# Side-chain changes in a nanobody directed at a Sutterella Trm112 family protein

The target was a Trm112 family protein from Sutterella: MTQRIPDFLVCPVCKGKLIAGKSEAAASPEELLCPACALAFPIQDGIPMMLAQDARKLSDEEAAKVKLEAERLSGKAPRPGQF

The starting binder was a nanobody of 119 residues: EVQLQESGGGLVQAGGSLRLSCAASGRTSSIYVFGWFRQAPGKEREFVAEILWLIGFTYYADSVKGRFTISRDNAKNTVYLQMNSLKPEDTAVYYCAALTVDNPNRSYWGQGTQVTVSS

The site comprised a helical stretch of the target from E61 to L73, a strand around I19, and the C-terminal tail ending in F83. Residues are numbered sequentially along each chain, without an antibody scheme. All structures and binding outcomes described here were computed rather than measured. Each round altered the parent sequence, meaning the best binder design up to that point, and was judged against it.

## L54→N and V101→A

Binder L54 lay against target K65 and V66, and binder V101 against target A64, K65 and L68. On this prediction, L54→N with V101→A would make binding about the same, so the parent sequence stayed. The asparagine hydrogen-bonded to target E69, possibly offsetting the packing that alanine gave up.

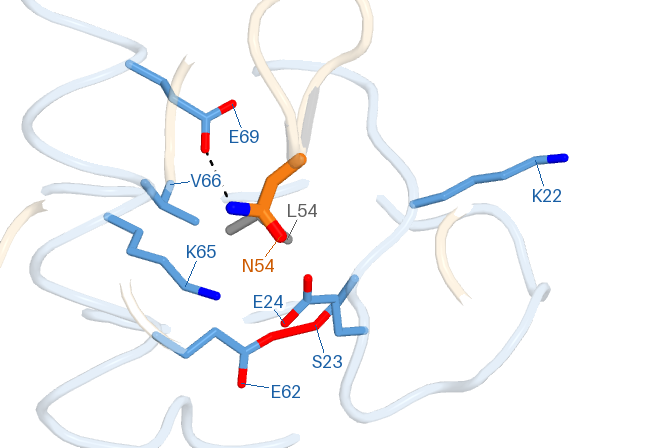
L54→N near target K65, V66 and E69, with the old side chain gray, the new one orange and target residues blue. The close-ups each come from a single predicted structure, whose polar contacts are dashed; a bond that most other predictions lack is treated as absent in the text.

## Y32→E and E50→V

Binder Y32 rested on target K65, L68 and E69. Binder E50 formed a salt bridge with target R72, hydrogen-bonded to the G81 backbone and touched P80 and F83. Modeled together, Y32→E and E50→V appeared to impair binding severely and were discarded. No reliable pose emerged, plausibly because aromatic packing and a charge pair were removed at once.

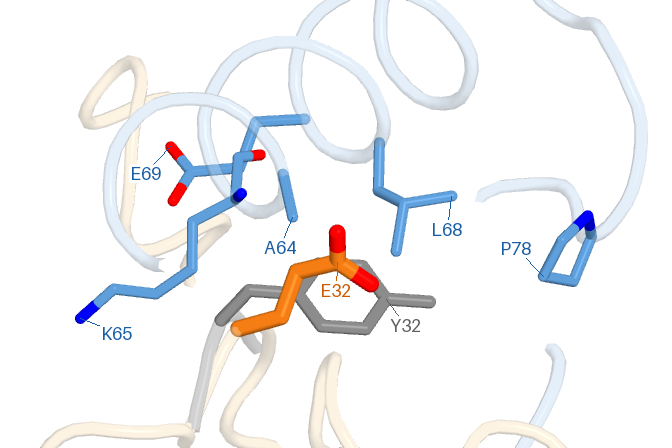
Y32→E laid onto the earlier pose, near target K65, L68 and E69.

## I55→L and S107→G

Binder I55 touched target I19 and E69, and binder S107 touched target F83. Relative to the parent sequence, I55→L with S107→G gave a roughly equivalent predicted binder and was not adopted. Leucine preserved the isoleucine's contacts, while glycine lost its hold on F83, suggesting that the serine contributed little.

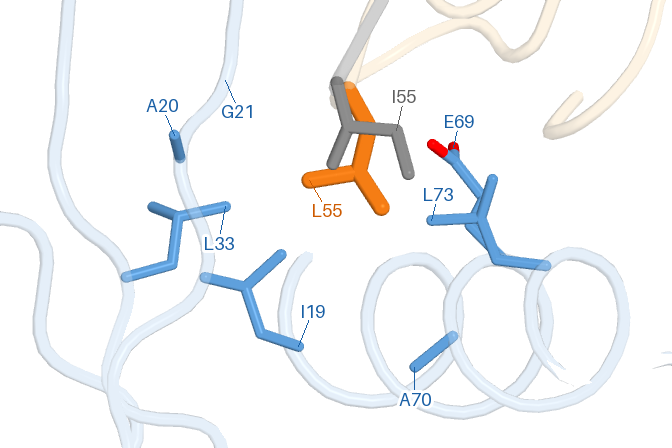
I55→L beside target I19, E69 and L73.

## Y32→W and G35→F

Binder Y32 lay along the target helix, whereas binder G35 only grazed target F83. On this prediction, Y32→W with G35→F would make binding weaker, and neither was kept. Both new rings reached target R72, and the phenylalanine also met P80 and F83. Binder V33, F47 and E50 each lost a tail contact, so the added bulk probably displaced the tail.

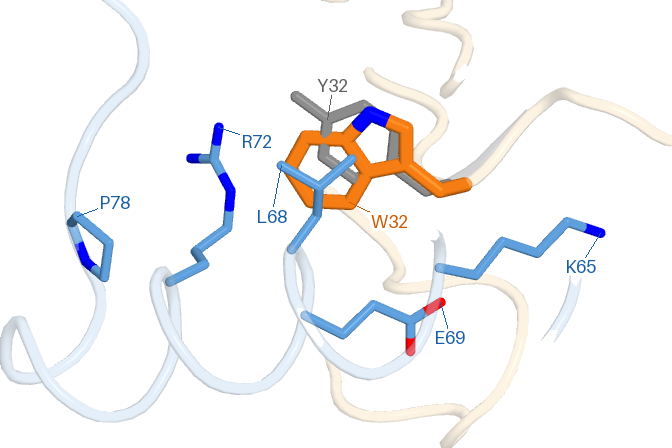
Y32→W beside target K65, L68, E69 and R72.

## G35→D and F57→T

Binder G35 sat at the edge of target F83, and binder F57 covered target Q3 and L73. In the model, G35→D with F57→T appeared to impair binding and was set aside. The aspartate gained a salt bridge to target R72, but the threonine retained only L73, and binder V33 lost target F83. The new charge pair apparently could not repay the lost packing.

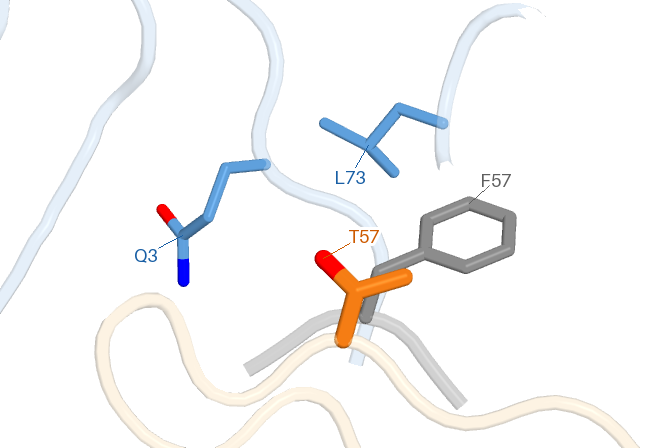
F57→T beside target Q3 and L73.

## S30→T and I55→T

Binder S30 brushed target E61 and K65. Binder I55 lay against target I19 and E69, bonding to the latter through its backbone. Relative to the parent sequence, S30→T with I55→T made a better predicted binder, and both were carried forward. Binder T30 remained peripheral, while T55 kept the earlier contacts and added a hydrogen bond to target E69. A hydroxyl suits a neighboring carboxylate and offers a plausible explanation, although neither change was tested alone.

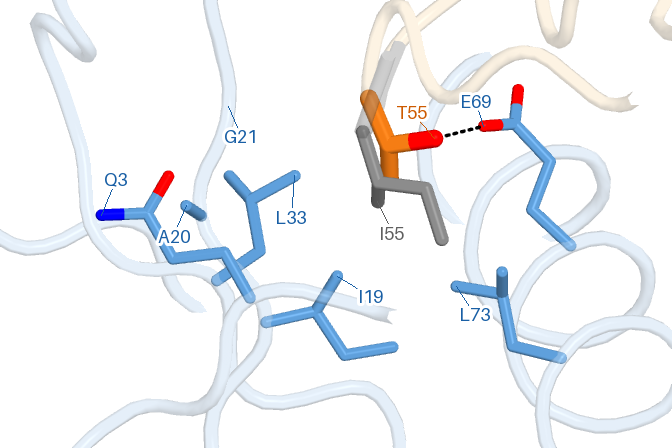
I55→T beside target I19, E69 and L73.

## Y32→H and A97→I

Binder Y32 now touched target K65 and L68, and binder A97 touched target F83. On this prediction, Y32→H with A97→I would make binding much weaker, and the pair was dropped. Both positions kept their partners, but binder W109 lost target F83 and binder I31 lost a backbone hydrogen bond to target K65. Isoleucine may have crowded the pocket, or histidine may have covered the helix less well.

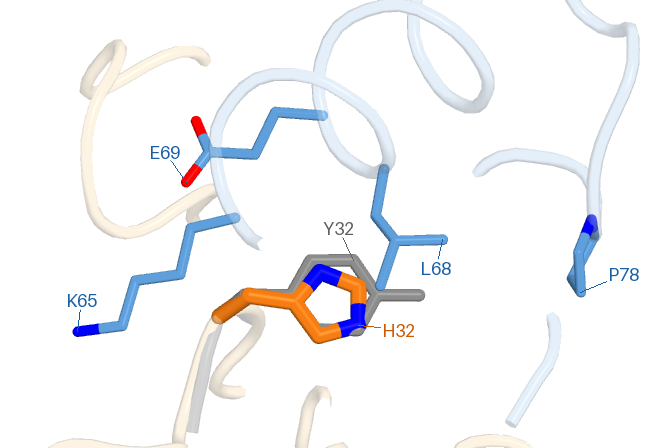
Y32→H beside target K65 and L68.

## E50→W and T55→E

Binder E50 linked target R72 with the tail, and binder T55 hydrogen-bonded to target E69. When modeled, E50→W with T55→E appeared to impair binding greatly and was rejected. The binder could not be placed with confidence. Tryptophan cannot supply the salt bridge, and a glutamate next to target E69 would probably be repelled.

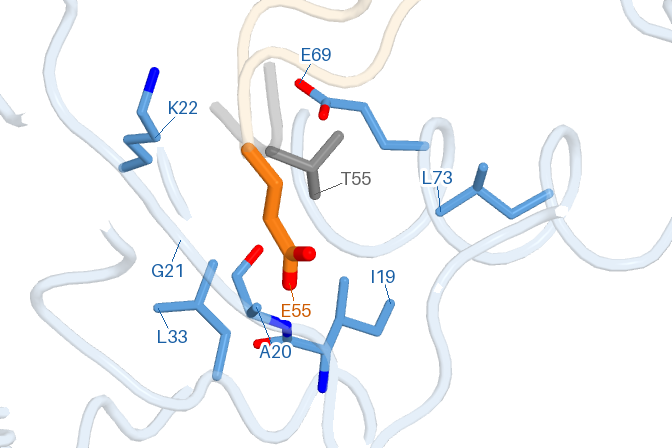
T55→E laid onto the earlier pose, near target I19 and E69.

## L52→Y and A98→D

Binder L52 rested on target E69 and L73, while binder A98 scarcely reached target F83. Relative to the parent sequence, L52→Y with A98→D made a far poorer predicted binder and was not retained. With no dependable pose, crowding by tyrosine and burial of the aspartate's charge remained conjectures.

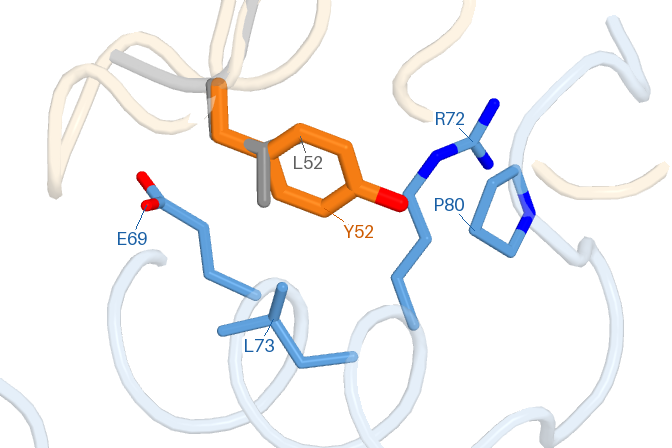
L52→Y laid onto the earlier pose, near target E69, R72 and L73.

## Y59→V and S107→F

Binder Y59 lay on target P80, and binder S107 on target F83. On this prediction, Y59→V with S107→F would make binding weaker, so the parent sequence stood. Valine made no stable contact, while phenylalanine reached P80. Binder P104 gained target L68, but binder V33 and F37 both lost target F83, suggesting a less well seated tail.

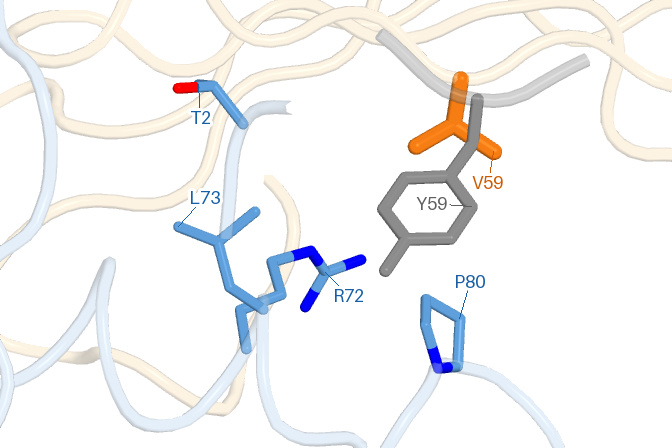
Y59→V near target L73 and P80.

## W53→I and T58→E

Binder W53 only skimmed target K65 and E69, and binder T58 had no persistent partner. Modeled jointly, W53→I and T58→E appeared to enhance binding and entered the parent sequence. The isoleucine's backbone hydrogen-bonded to target E69, and binder T55 gained target L73. The smaller residue may have let the loop settle, though contacts could not explain any contribution from binder E58, which remained unengaged.

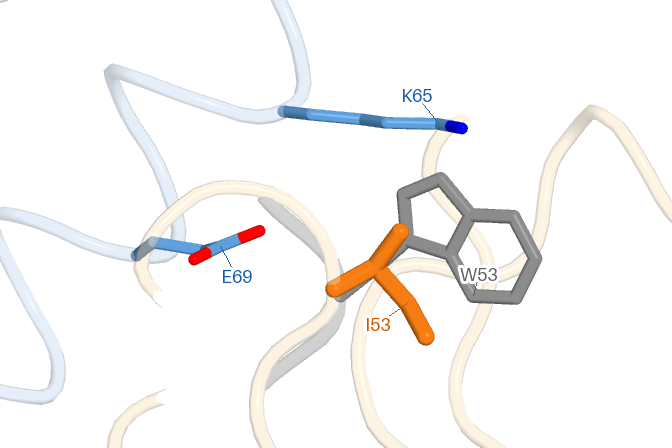
W53→I beside target K65 and E69.

## I31→F and Y59→R

Binder I31 bonded through its backbone to target K65, and binder Y59 covered target P80. Relative to the parent sequence, I31→F with Y59→R made a poorer predicted binder and was discarded. The backbone bond survived, but arginine lay against target A77 and P78 instead, and binder E50 lost target P80 and G81. Aromatic rings pack well on proline, so the tyrosine may have helped position the tail.

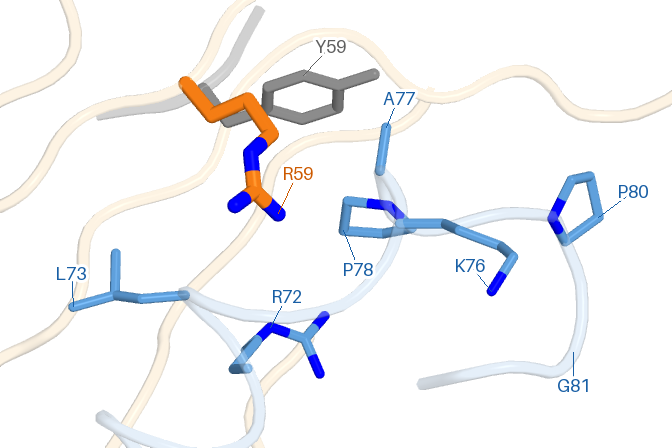
Y59→R near target A77, P78 and P80.

## L54→V and F57→V

Binder L54 touched target E62, K65, V66 and E69, with backbone hydrogen bonds to K22 and E69. Binder F57 touched target T2 and L73. On this prediction, L54→V with F57→V would make binding much stronger, and both were adopted. Binder V54 kept the backbone bonds and most of the packing, V57 met target Q3 and L73, and binder L52 regained target R72. Compact side chains may have fitted the loop better to the helix, but binder I31 and T55 each lost a contact, and the contacts alone did not explain so large a gain.

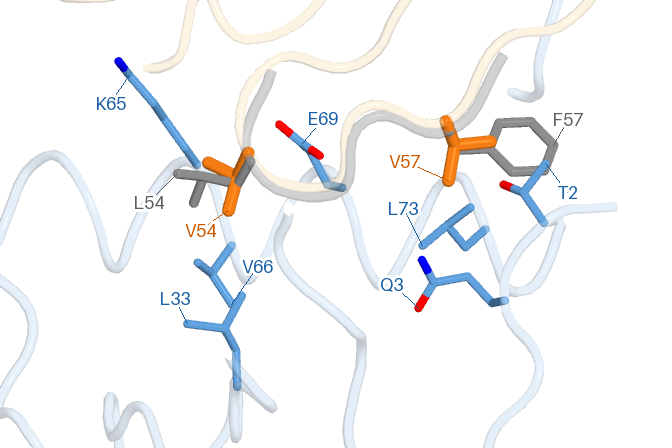
L54→V and F57→V among target Q3, K65, V66, E69 and L73.

## G35→L and A98→S

Binder G35 and A98 both made only glancing contact with target F83. As modeled, G35→L with A98→S appeared to impair binding severely and was rejected. Serine had no lasting contact, leucine met target R79 and P80, and binder V33 and F37 lost target F83. Filling the space above the glycine probably forced the tail into another arrangement.

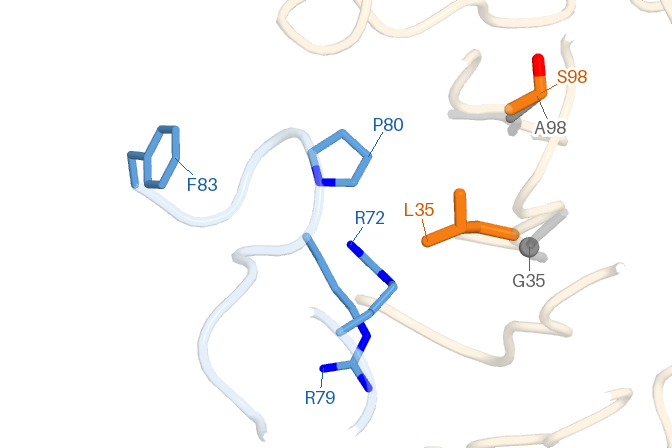
G35→L and A98→S near target R79, P80 and F83.

## E50→V and T55→Y

Binder E50 paired with target R72, while binder T55 touched target I19 and bonded to E69. Relative to the parent sequence, E50→V with T55→Y made a much poorer predicted binder and was dropped. As with every replacement of E50, no trustworthy pose was found, which implicated the glutamate without clearing the tyrosine.

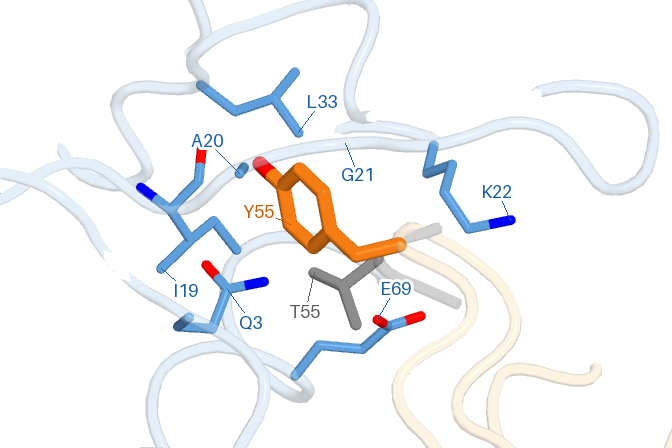
T55→Y laid onto the earlier pose, near target I19 and E69.

## G35→P and V57→A

Binder G35 bordered target F83, and binder V57 lay against target Q3 and L73. On this prediction, G35→P with V57→A would make binding far weaker, and neither was kept. Proline touched F83, while alanine hardly reached L73. Despite some new contacts nearby, binder V33, F47 and E50 each lost one with the tail, again suggesting displacement.

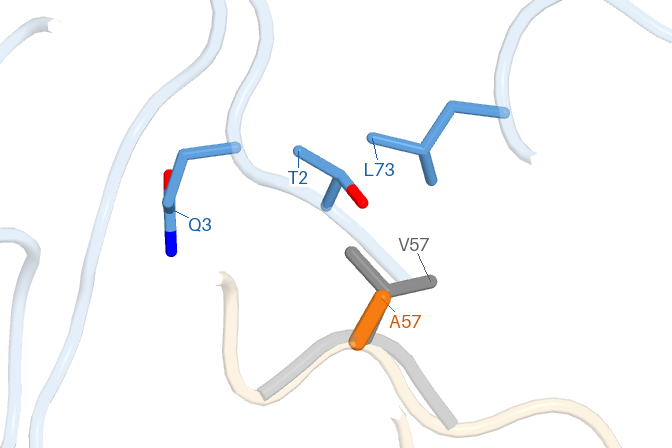
V57→A near target Q3 and L73.

## V54→L and T55→I

Binder V54 sat on the target helix and bonded to the target K22 backbone, while binder T55 bonded to target E69. The modeled reversions V54→L and T55→I appeared to impair binding greatly and were not adopted. Both larger residues found packing partners, but the K22 bond and the side-chain bond to E69 disappeared, and binder L52 lost target R72. Hydrophobic bulk seemed a poor substitute for these interactions.

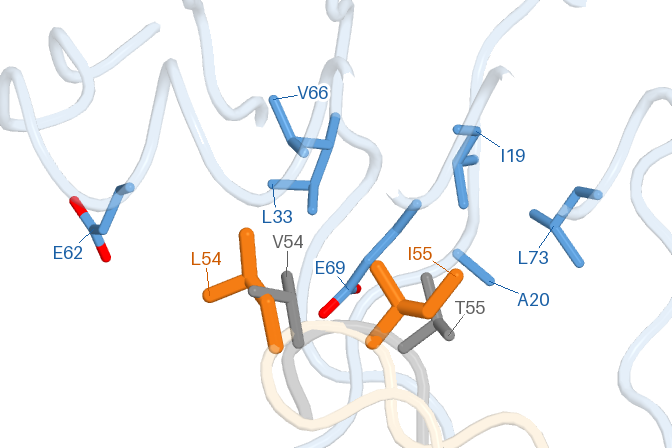
V54→L and T55→I among target I19, L33, V66 and E69.

## V57→L and L99→T

Binder V57 touched target Q3 and L73, and binder L99 lay against target F83. Relative to the parent sequence, V57→L with L99→T made a far poorer predicted binder and was set aside. The new leucine retained only L73, and threonine scarcely reached F83. A shorter, polar side chain probably enclosed that ring less well, though either change could have been responsible.

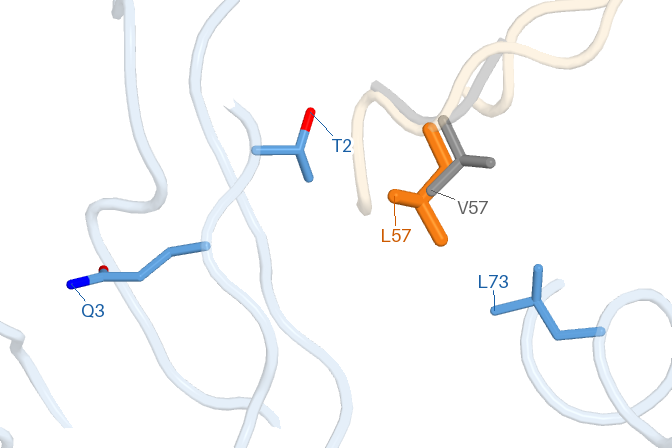
V57→L near target Q3 and L73.

## V33→Y and A98→I

Binder V33 touched target R72 and F83, and binder A98 grazed the latter. In the model, V33→Y with A98→I appeared to impair binding severely and was discarded. Tyrosine met target R72 and P80, while isoleucine found no stable partner. Binder E50 switched its salt bridge from target R72 to R79, and binder F37 lost target F83, suggesting that added bulk had rearranged the tail.

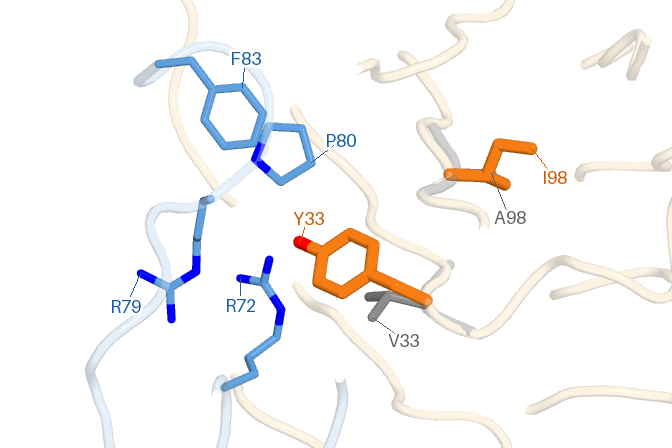
V33→Y and A98→I near target R72, R79, P80 and F83.

## The resulting design and the preferences of the target

The best design arose in round 13 and was predicted, with a confidently modeled interface, to bind far better than the start. It carried S30→T, W53→I, L54→V, I55→T, F57→V and T58→E.

Its sequence was: EVQLQESGGGLVQAGGSLRLSCAASGRTSTIYVFGWFRQAPGKEREFVAEILIVTGVEYYADSVKGRFTISRDNAKNTVYLQMNSLKPEDTAVYYCAALTVDNPNRSYWGQGTQVTVSS

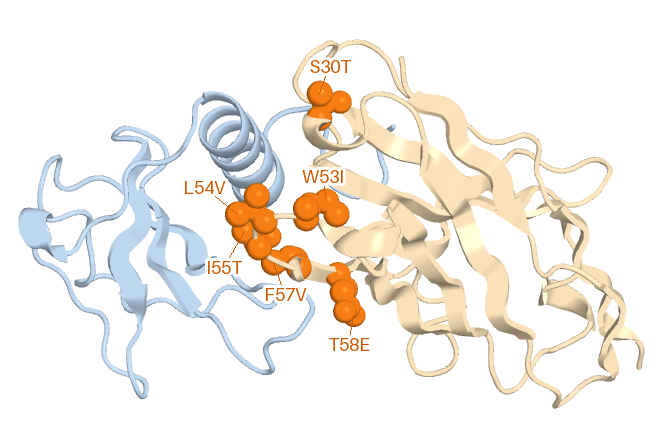
The final complex, with the target pale blue, the binder pale orange and side chains that differ from the start as orange spheres.

Because changes came in pairs, preferences at single positions remained inferences. At the target's tail, the predictions favored a largely hydrophobic pocket for F83, lined by binder V33, F37, A97, L99 and W109, with G35 leaving room. They also favored glutamate at binder position 50, engaging target R72 and G81, and tyrosine at binder position 59, against target P80.

Along the target helix, they favored keeping binder Y32 on target K65 and L68, and binder L52 on target E69, R72 and L73. The adjoining binder loop did best with compact, branched residues: I53, V54 and T55 offered backbone hydrogen bonds to target E69, the threonine added its hydroxyl, and binder V57 covered target Q3 and L73.

The predictions disfavored designs that replaced binder G35, E50, Y32 or Y59, enlarged V33 or A97, or shortened L99. New contacts did not compensate when target F83 lost its packing in the pocket.